# Fitting a minibinder to a DUF2505 protein

A phenylalanine sits next to a proline on one of the target's loops, offering a binder a broad aromatic surface. Beside this loop runs a helix bearing lysines and a tyrosine, and nearby strands add nonpolar side chains. The target is a DUF2505 domain-containing protein from Actinomycetaceae, possibly a single domain of it, and the binder was an 81-residue minibinder.

Target sequence: MQFSHSYEIDAPASAVAAVLMSEELADRRLAALRTKPSSFTPGAERAILTVQVDAEQLPAQARRFLSSGLAASIVFTRSGNDVAAQLEAKLPVRASADFQVAGEGPATVTVTGDVQVSIPFVGKKIEEKVAQYAAKVVERDAALIREIIAQN

Starting binder sequence: SVYLSPDRKDVEPLTPEELKASARGMMVVEGVRDRAKELIKRIDKGDKEAVKELKELIHEFMGFLVMAIFMTMFGFDPNKN

Predicted complex (target, then binder):
Amino acid sequence: MQFSHSYEIDAPASAVAAVLMSEELADRRLAALRTKPSSFTPGAERAILTVQVDAEQLPAQARRFLSSGLAASIVFTRSGNDVAAQLEAKLPVRASADFQVAGEGPATVTVTGDVQVSIPFVGKKIEEKVAQYAAKVVERDAALIREIIAQN
Amino acid sequence: SVYLSPDRKDVEPLTPEELKASARGMMVVEGVRDRAKELIKRIDKGDKEAVKELKELIHEFMGFLVMAIFMTMFGFDPNKN
Repeated sequence: MQFSHSYEIDAPASAVAAVLMSEELADRRLAALRTKPSSFTPGAERAILTVQVDAEQLPAQARRFLSSGLAASIVFTRSGNDVAAQLEAKLPVRASADFQVAGEGPATVTVTGDVQVSIPFVGKKIEEKVAQYAAKVVERDAALIREIIAQN
Repeated sequence: SVYLSPDRKDVEPLTPEELKASARGMMVVEGVRDRAKELIKRIDKGDKEAVKELKELIHEFMGFLVMAIFMTMFGFDPNKN
């Protein structure tokens, strides 16, 4: 299932793309999770975010499924001012997002996400739930990017 | 706050064969694998309680997976609101 949402950032596209690849944005994205350990491997064209949520931090209902906690990686690749994100996890999910960034101030960011859940009969219902909240999550991300831009 | 649970109506109309197919898809997740295998075997032996138990397991797993996607891909904790 695909979803798309656009927003503007009061900065040139190159500055926005650099923030999308940055450890600062990764740290702010993870702050709500209180994850341990999380790591970030920086790079101008490729960056890797590792997410680790310990089982004790999960809701009780979720702990039965993830006794070792929840682990995932997100691989970011930059080409020009465009950034692609790919989820890597041991979940029945294929998920990606493309950030197309254009403009010399303001920049327009168009986020196109794709979430496919490989569970017969019920996977599409999960995809629909994720898609219902996608705009809200993307707008939260925009607010984080604006905060970083404003501080620099 | 956003602990997103799918509607139980998404699971209730599924046939035993559809439920087993869904359960096999869930087995990528280690923590559900043994329970799903057990329920599939019991359903194959005609255990009607196993059908009800598998519907409950799938419903709980769907809620878990929505949460896991939000946490891993979006950096969003649906239980912190």

Nothing here was measured: the structures were predicted, and every effect on binding is a computed judgment of the modelled interface.

At the start, the binder's first helix lay against that phenylalanine, the target's Phe121, and its neighbor Pro120. The binder's third helix supplied most of the other contacts, reaching from the target's Phe65 to its Arg140. Each round made one swap in the template, meaning the best design so far, and was compared with it.

## The loops around the target's Pro92 and Phe121

The first round put lysine in place of Val28, in the binder's first helix, and predicted binding was essentially unchanged. Valine had rested on the target's Leu91 and Pro92. Lysine kept Pro92 and formed a hydrogen bond with the target's Ser118, while the binder's Val29 left the target's Phe65. The new polar contact may have offset the lost packing. The template kept valine.

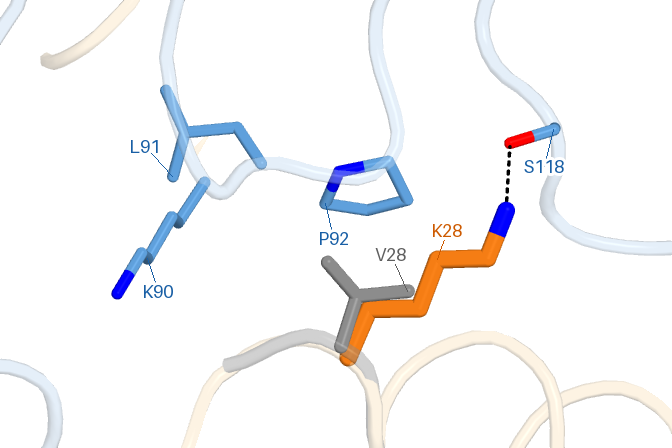
Lysine in place of Val28 near the target's Leu91, Pro92 and Ser118, with the old side chain gray, the new one orange and target residues blue. Here and below, any dashes link polar atoms that lie close in one sampled model; the text follows the consensus of the predictions, so the two can differ.

Methionine in place of Leu14, in the binder's opening loop, was computed to be neutral. Leucine had leaned on the target's Phe121, whereas methionine met Val122, and the binder's distant Met73 picked up the target's Leu87. One nonpolar contact apparently served as well as another, and leucine stayed.

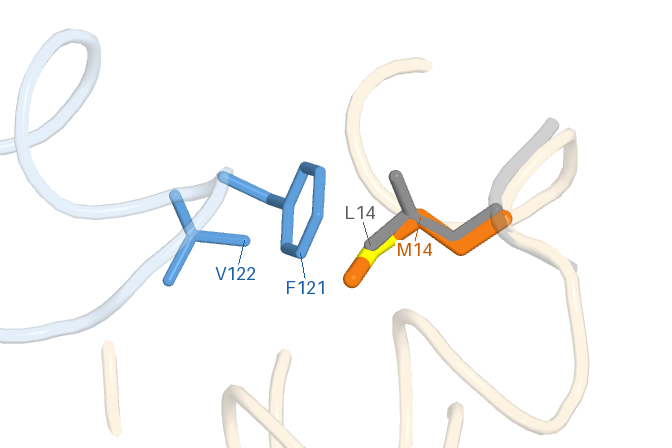
Methionine in place of Leu14, with the target's Phe121 and Val122.

## Target contacts at either end of the third helix

Tyrosine in place of Phe74, at the end of the binder's third helix, brought neither a predicted gain nor a loss. Phenylalanine had packed against the target's Phe3 and Val137, with its backbone hydrogen-bonded to Arg140. Tyrosine held only Val137. The binder's Gly75 also lost its backbone bond to that arginine, while the binder's Tyr3 gained the target's Tyr133. These contacts do not readily explain the even result. The swap was dropped.

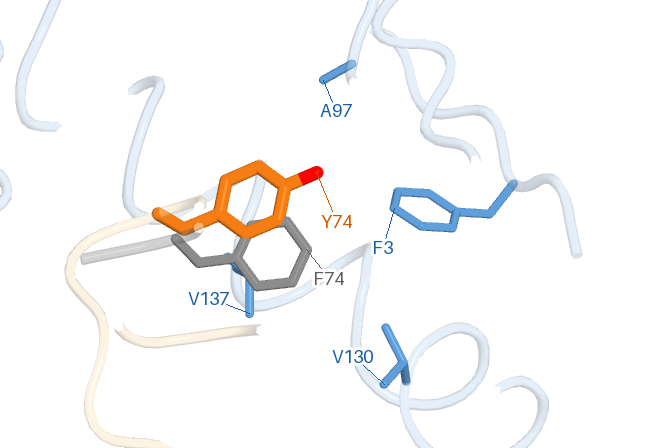
Tyrosine in place of Phe74, with the target's Phe3, Val130 and Val137.

Arginine in place of Ile58, earlier in the same helix, made a far poorer predicted binder. Isoleucine had packed against the target's Val122, whereas arginine hydrogen-bonded to the backbone of Pro120 and Phe121. The binder's Ala21 came away from both those residues, and its Asp10 from the target's Lys125. New packing by the binder's Val28, Met62 and Val66 did not compensate. A long, charged side chain probably suited this nonpolar spot badly and disturbed the fit around the loop. The template retained isoleucine.

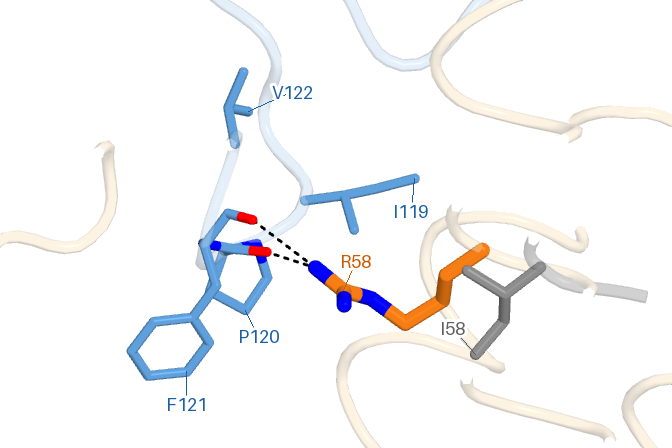
Arginine in place of Ile58, with the target's Pro120, Phe121 and Val122.

## The target helix from Lys125 to Val137

Phenylalanine in place of Pro6, in the binder's opening loop, was expected to enhance affinity. Proline had only grazed the target's Lys129, but the aromatic ring lay against Lys125, Ile126 and Lys129. A lysine's charge sits at the tip of a hydrocarbon stalk, so the two stalks and the isoleucine probably gave the ring a nonpolar bed. Elsewhere, the binder's Val28 gained the target's Lys90, its Val66 gained Val130, and its Val29 moved from Phe65 to Leu91. This design became the template.

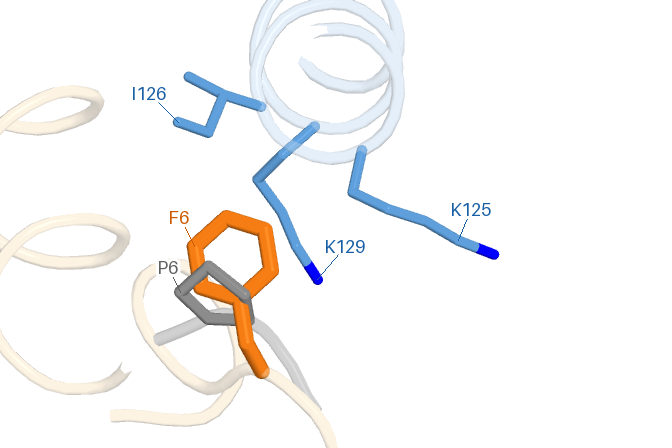
Phenylalanine in place of Pro6, with the target's Lys125, Ile126 and Lys129.

Leucine in place of Phe70, in the binder's third helix, was a predicted gain. The ring had touched the target's Val130, Tyr133 and Val137, and leucine kept only Tyr133. However, Phe76 and Pro78 of the binder's tail now also settled on that tyrosine, although the binder's Leu65 lost the target's Val93. The smaller side chain may have made room for the tail, so that a residue touching less allowed a better overall fit. Leucine joined Phe6 in the template.

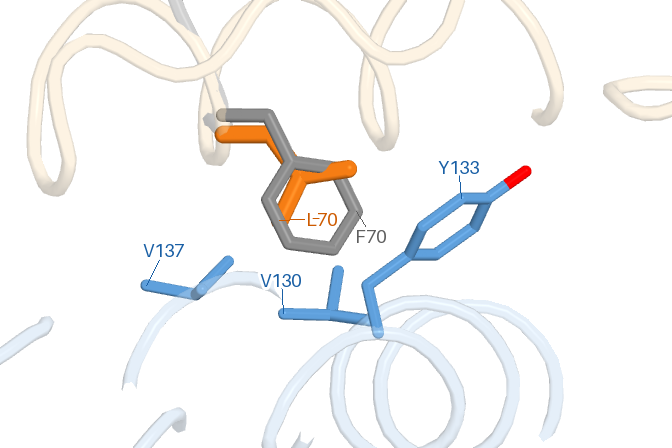
Leucine in place of Phe70, with the target's Val130, Tyr133 and Val137.

## Beside the target's Ile119

Alanine in place of Gly25, in the binder's first helix, left expected affinity where it was. Glycine had skimmed the target's Pro92, Ser118 and Ile119. The added methyl group packed against Ile119, but the binder's Ala21 lost the target's Pro120, so the two changes may have cancelled. Glycine was kept.

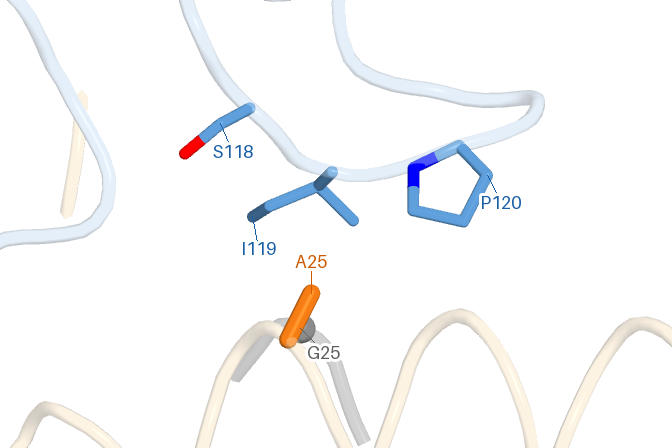
Alanine in place of Gly25, with the target's Ser118, Ile119 and Pro120.

## The target's strands and Leu33

With leucine in place of Thr72, in the binder's third helix, the design was no better or poorer a predicted binder. Threonine had touched the target's Ala72, and leucine also reached the target's Leu70. Meanwhile, contact with the target's Leu91 passed from the binder's Ala68 to its Phe64. This nonpolar patch seemed to accept the larger side chain without rewarding it, and threonine remained.

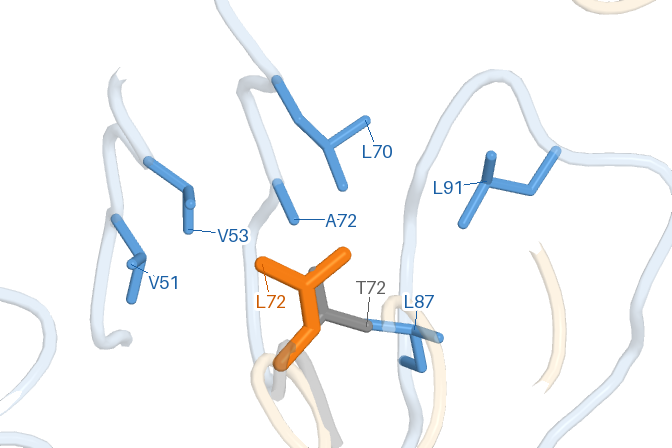
Leucine in place of the binder's Thr72, with the target's Leu70, Ala72 and Leu91.

Next door, leucine in place of Met71 had no appreciable computed effect. Methionine had spanned the target's Leu33, Val53 and Leu58, while the shorter, branched leucine reached only Leu33. Staying nonpolar may have mattered more here than reach. The template kept methionine.

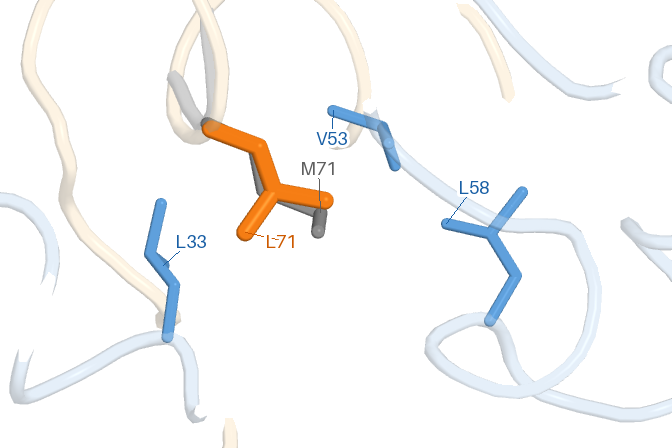
Leucine in place of Met71, with the target's Leu33, Val53 and Leu58.

## Along the rim of the interface

Alanine in place of Ser22, in the binder's first helix, was predicted neither to boost nor to diminish binding. Serine had hydrogen-bonded to the backbone of the target's Pro120, whereas alanine, lacking a hydroxyl, merely brushed Ile119 and Pro120. Water may satisfy that backbone about as well as serine did. The swap was not carried forward.

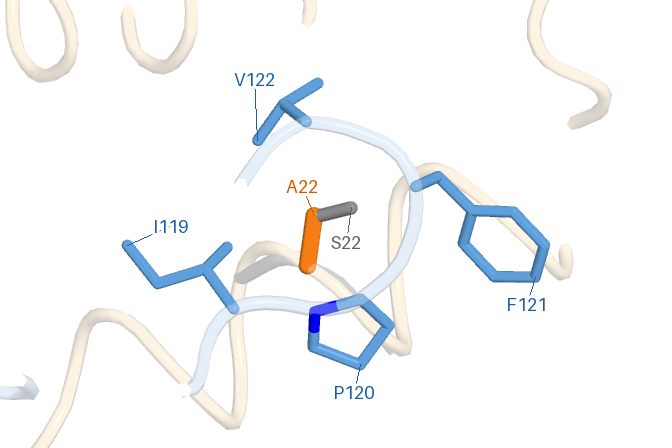
Alanine in place of Ser22, with the target's Ile119 and Pro120.

Aspartate in place of Glu30, at the start of the binder's second helix, made no real difference to predicted affinity. Glutamate had no consistent partner, while the shorter acid formed a salt bridge with the target's Lys90. Surface ion pairs often yield little because both charges are already well hydrated, which may have applied here. Glutamate stayed.

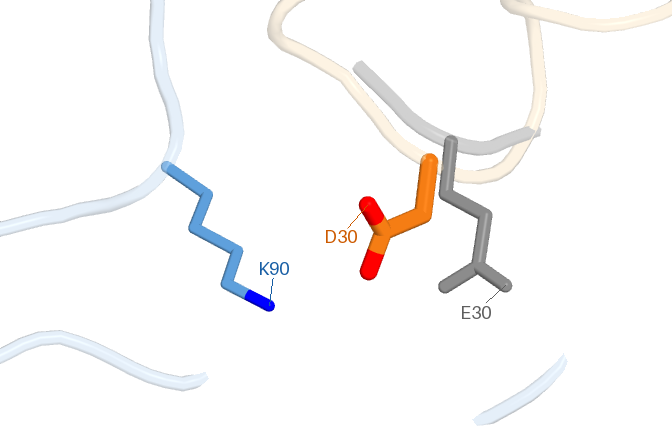
Aspartate in place of Glu30, with the target's Lys90.

A round with isoleucine in place of Tyr3, in the binder's opening loop, gave an equivalent predicted binder. Neither side chain made lasting contact with the target, which probably left the swap little to affect. The template was unchanged.

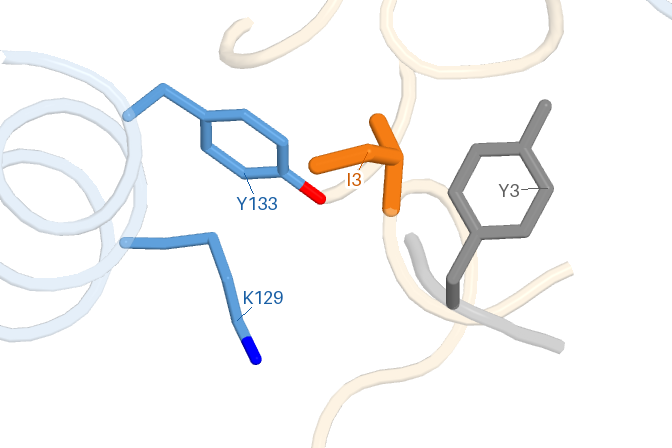
Isoleucine in place of Tyr3, with the old binder laid onto the new pose near the target's Lys129 and Tyr133.

Serine in place of Glu60, in the binder's third helix, was computed to be neither favorable nor unfavorable. Glutamate had formed a salt bridge with the target's Arg64 and packed against its Phe65. Serine kept only the packing, and the binder's Ala68 slipped off the target's Leu91. The ion pair apparently contributed little, though the template retained glutamate.

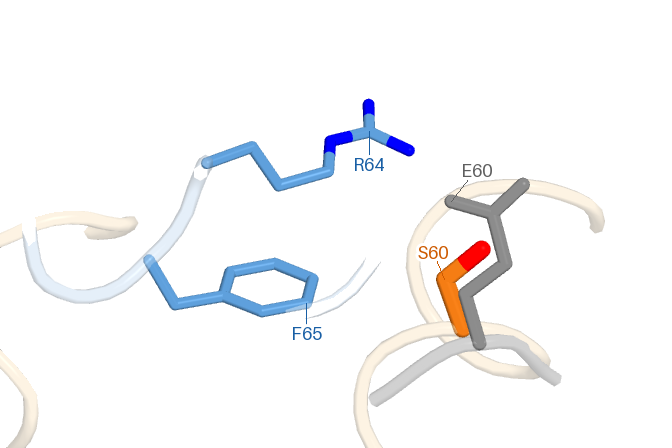
Serine in place of Glu60, with the target's Arg64 and Phe65.

## The binder's tail and the target's Arg34 and Arg140

Glutamine in place of Lys80, in the binder's tail, left predicted binding level. Lysine had held its positive charge near the target's Arg34, and the neutral glutamine only grazed that arginine. Any repulsion was presumably weak, and lysine stayed.

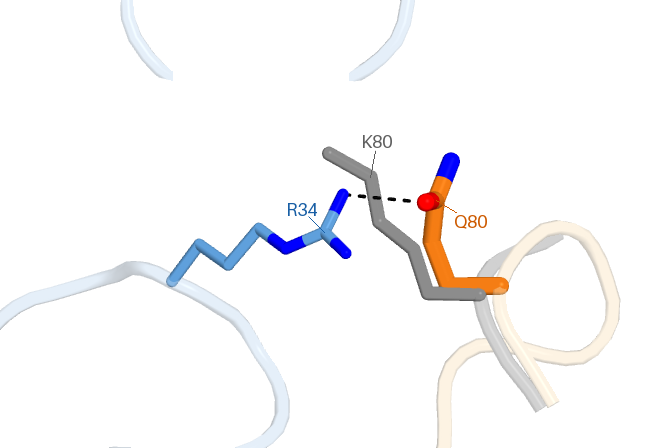
Glutamine in place of Lys80, with the target's Arg34.

Phenylalanine in place of Lys80 was not expected to alter affinity. It removed the like charge near the target's Arg34, but the ring found no stable partner and so probably buried little surface. The swap was set aside.

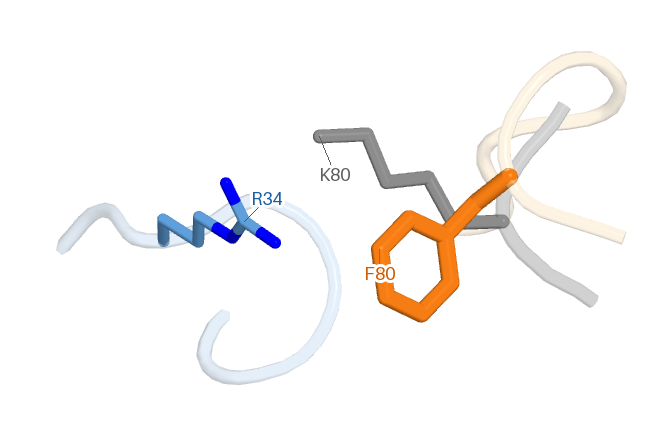
Phenylalanine in place of Lys80, with the target's Arg34.

Glutamate in place of Asn81, at the tip of the binder's tail, was neutral for predicted binding. Asparagine had lightly touched the target's Lys136 and Arg140, and glutamate just skirted Lys136. A chain end may be too mobile to hold an acid against these basic residues. Asparagine was retained.

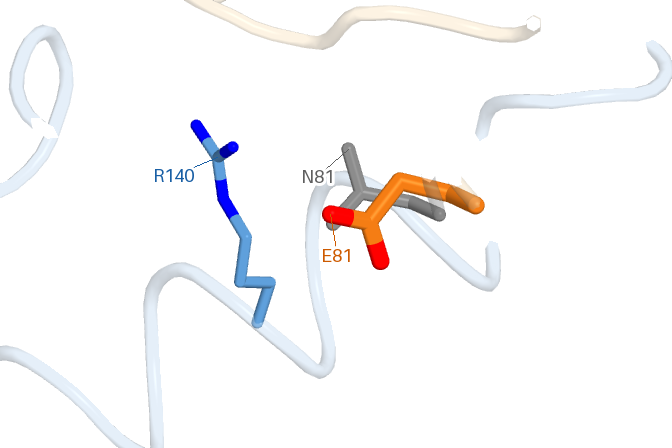
Glutamate in place of Asn81, with the target's Arg140.

With glutamate in place of Lys80 in the binder, computed affinity stayed about the same. The charge near the target's Arg34 was now complementary, yet the acid made only glancing contact. Positive, neutral, aromatic and negative side chains had all fared alike, suggesting that this position was too loosely engaged to matter. The template kept lysine.

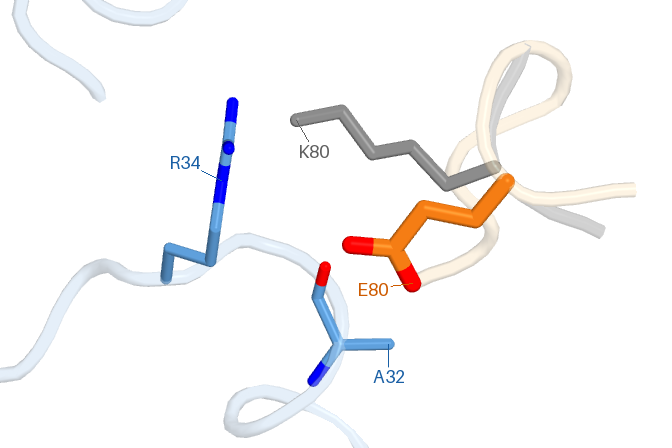
Glutamate in place of Lys80, with the target's Ala32 and Arg34.

## The whole interface

The best design carried phenylalanine in place of Pro6 and leucine in place of Phe70. It was a better predicted binder than the starting design, and its interface was modelled with confidence.

Final binder sequence: SVYLSFDRKDVEPLTPEELKASARGMMVVEGVRDRAKELIKRIDKGDKEAVKELKELIHEFMGFLVMAILMTMFGFDPNKN

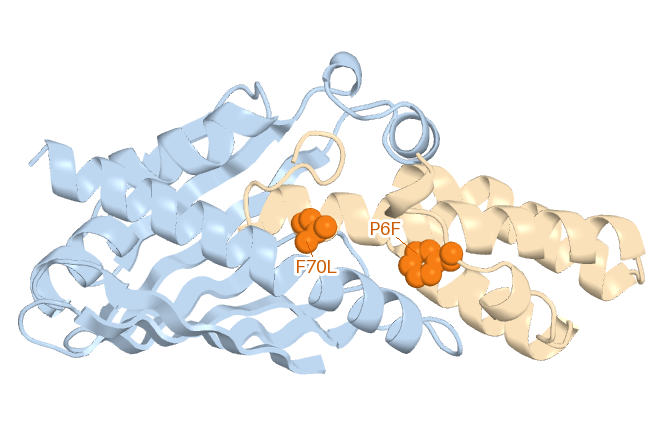
The final complex, with the target pale blue, the binder pale orange and the side chains that differ from the start shown as orange spheres.

The predictions favored a largely nonpolar interface built on the binder's third helix. There, Phe61 and Phe64 met the target's Phe65, while Met62, Leu65 and Val66 covered its Ile126, and Ile69 and Met73 reached its strands. These binder residues were never swapped, so their importance is inferred from contacts alone.

Among the binder positions tested, the predictions favored an aromatic ring at 6, against the target's Lys125, Ile126 and Lys129. At 70 they preferred leucine to phenylalanine, with the binder's tail sharing the target's Tyr133. At 58 they favored nonpolar isoleucine against the target's Val122, and arginine there was the clearest thing to avoid, despite its hydrogen bonds. Binder positions 14, 25, 71, 72 and 74 tolerated modest changes of size or shape. Adding or removing polar contacts at 22, 28, 30 and 60, or changing charge at 80 and 81, had little computed effect. Overall, the predictions favored well-fitted nonpolar packing along the target's lysine-bearing helix and beside its Phe121 loop.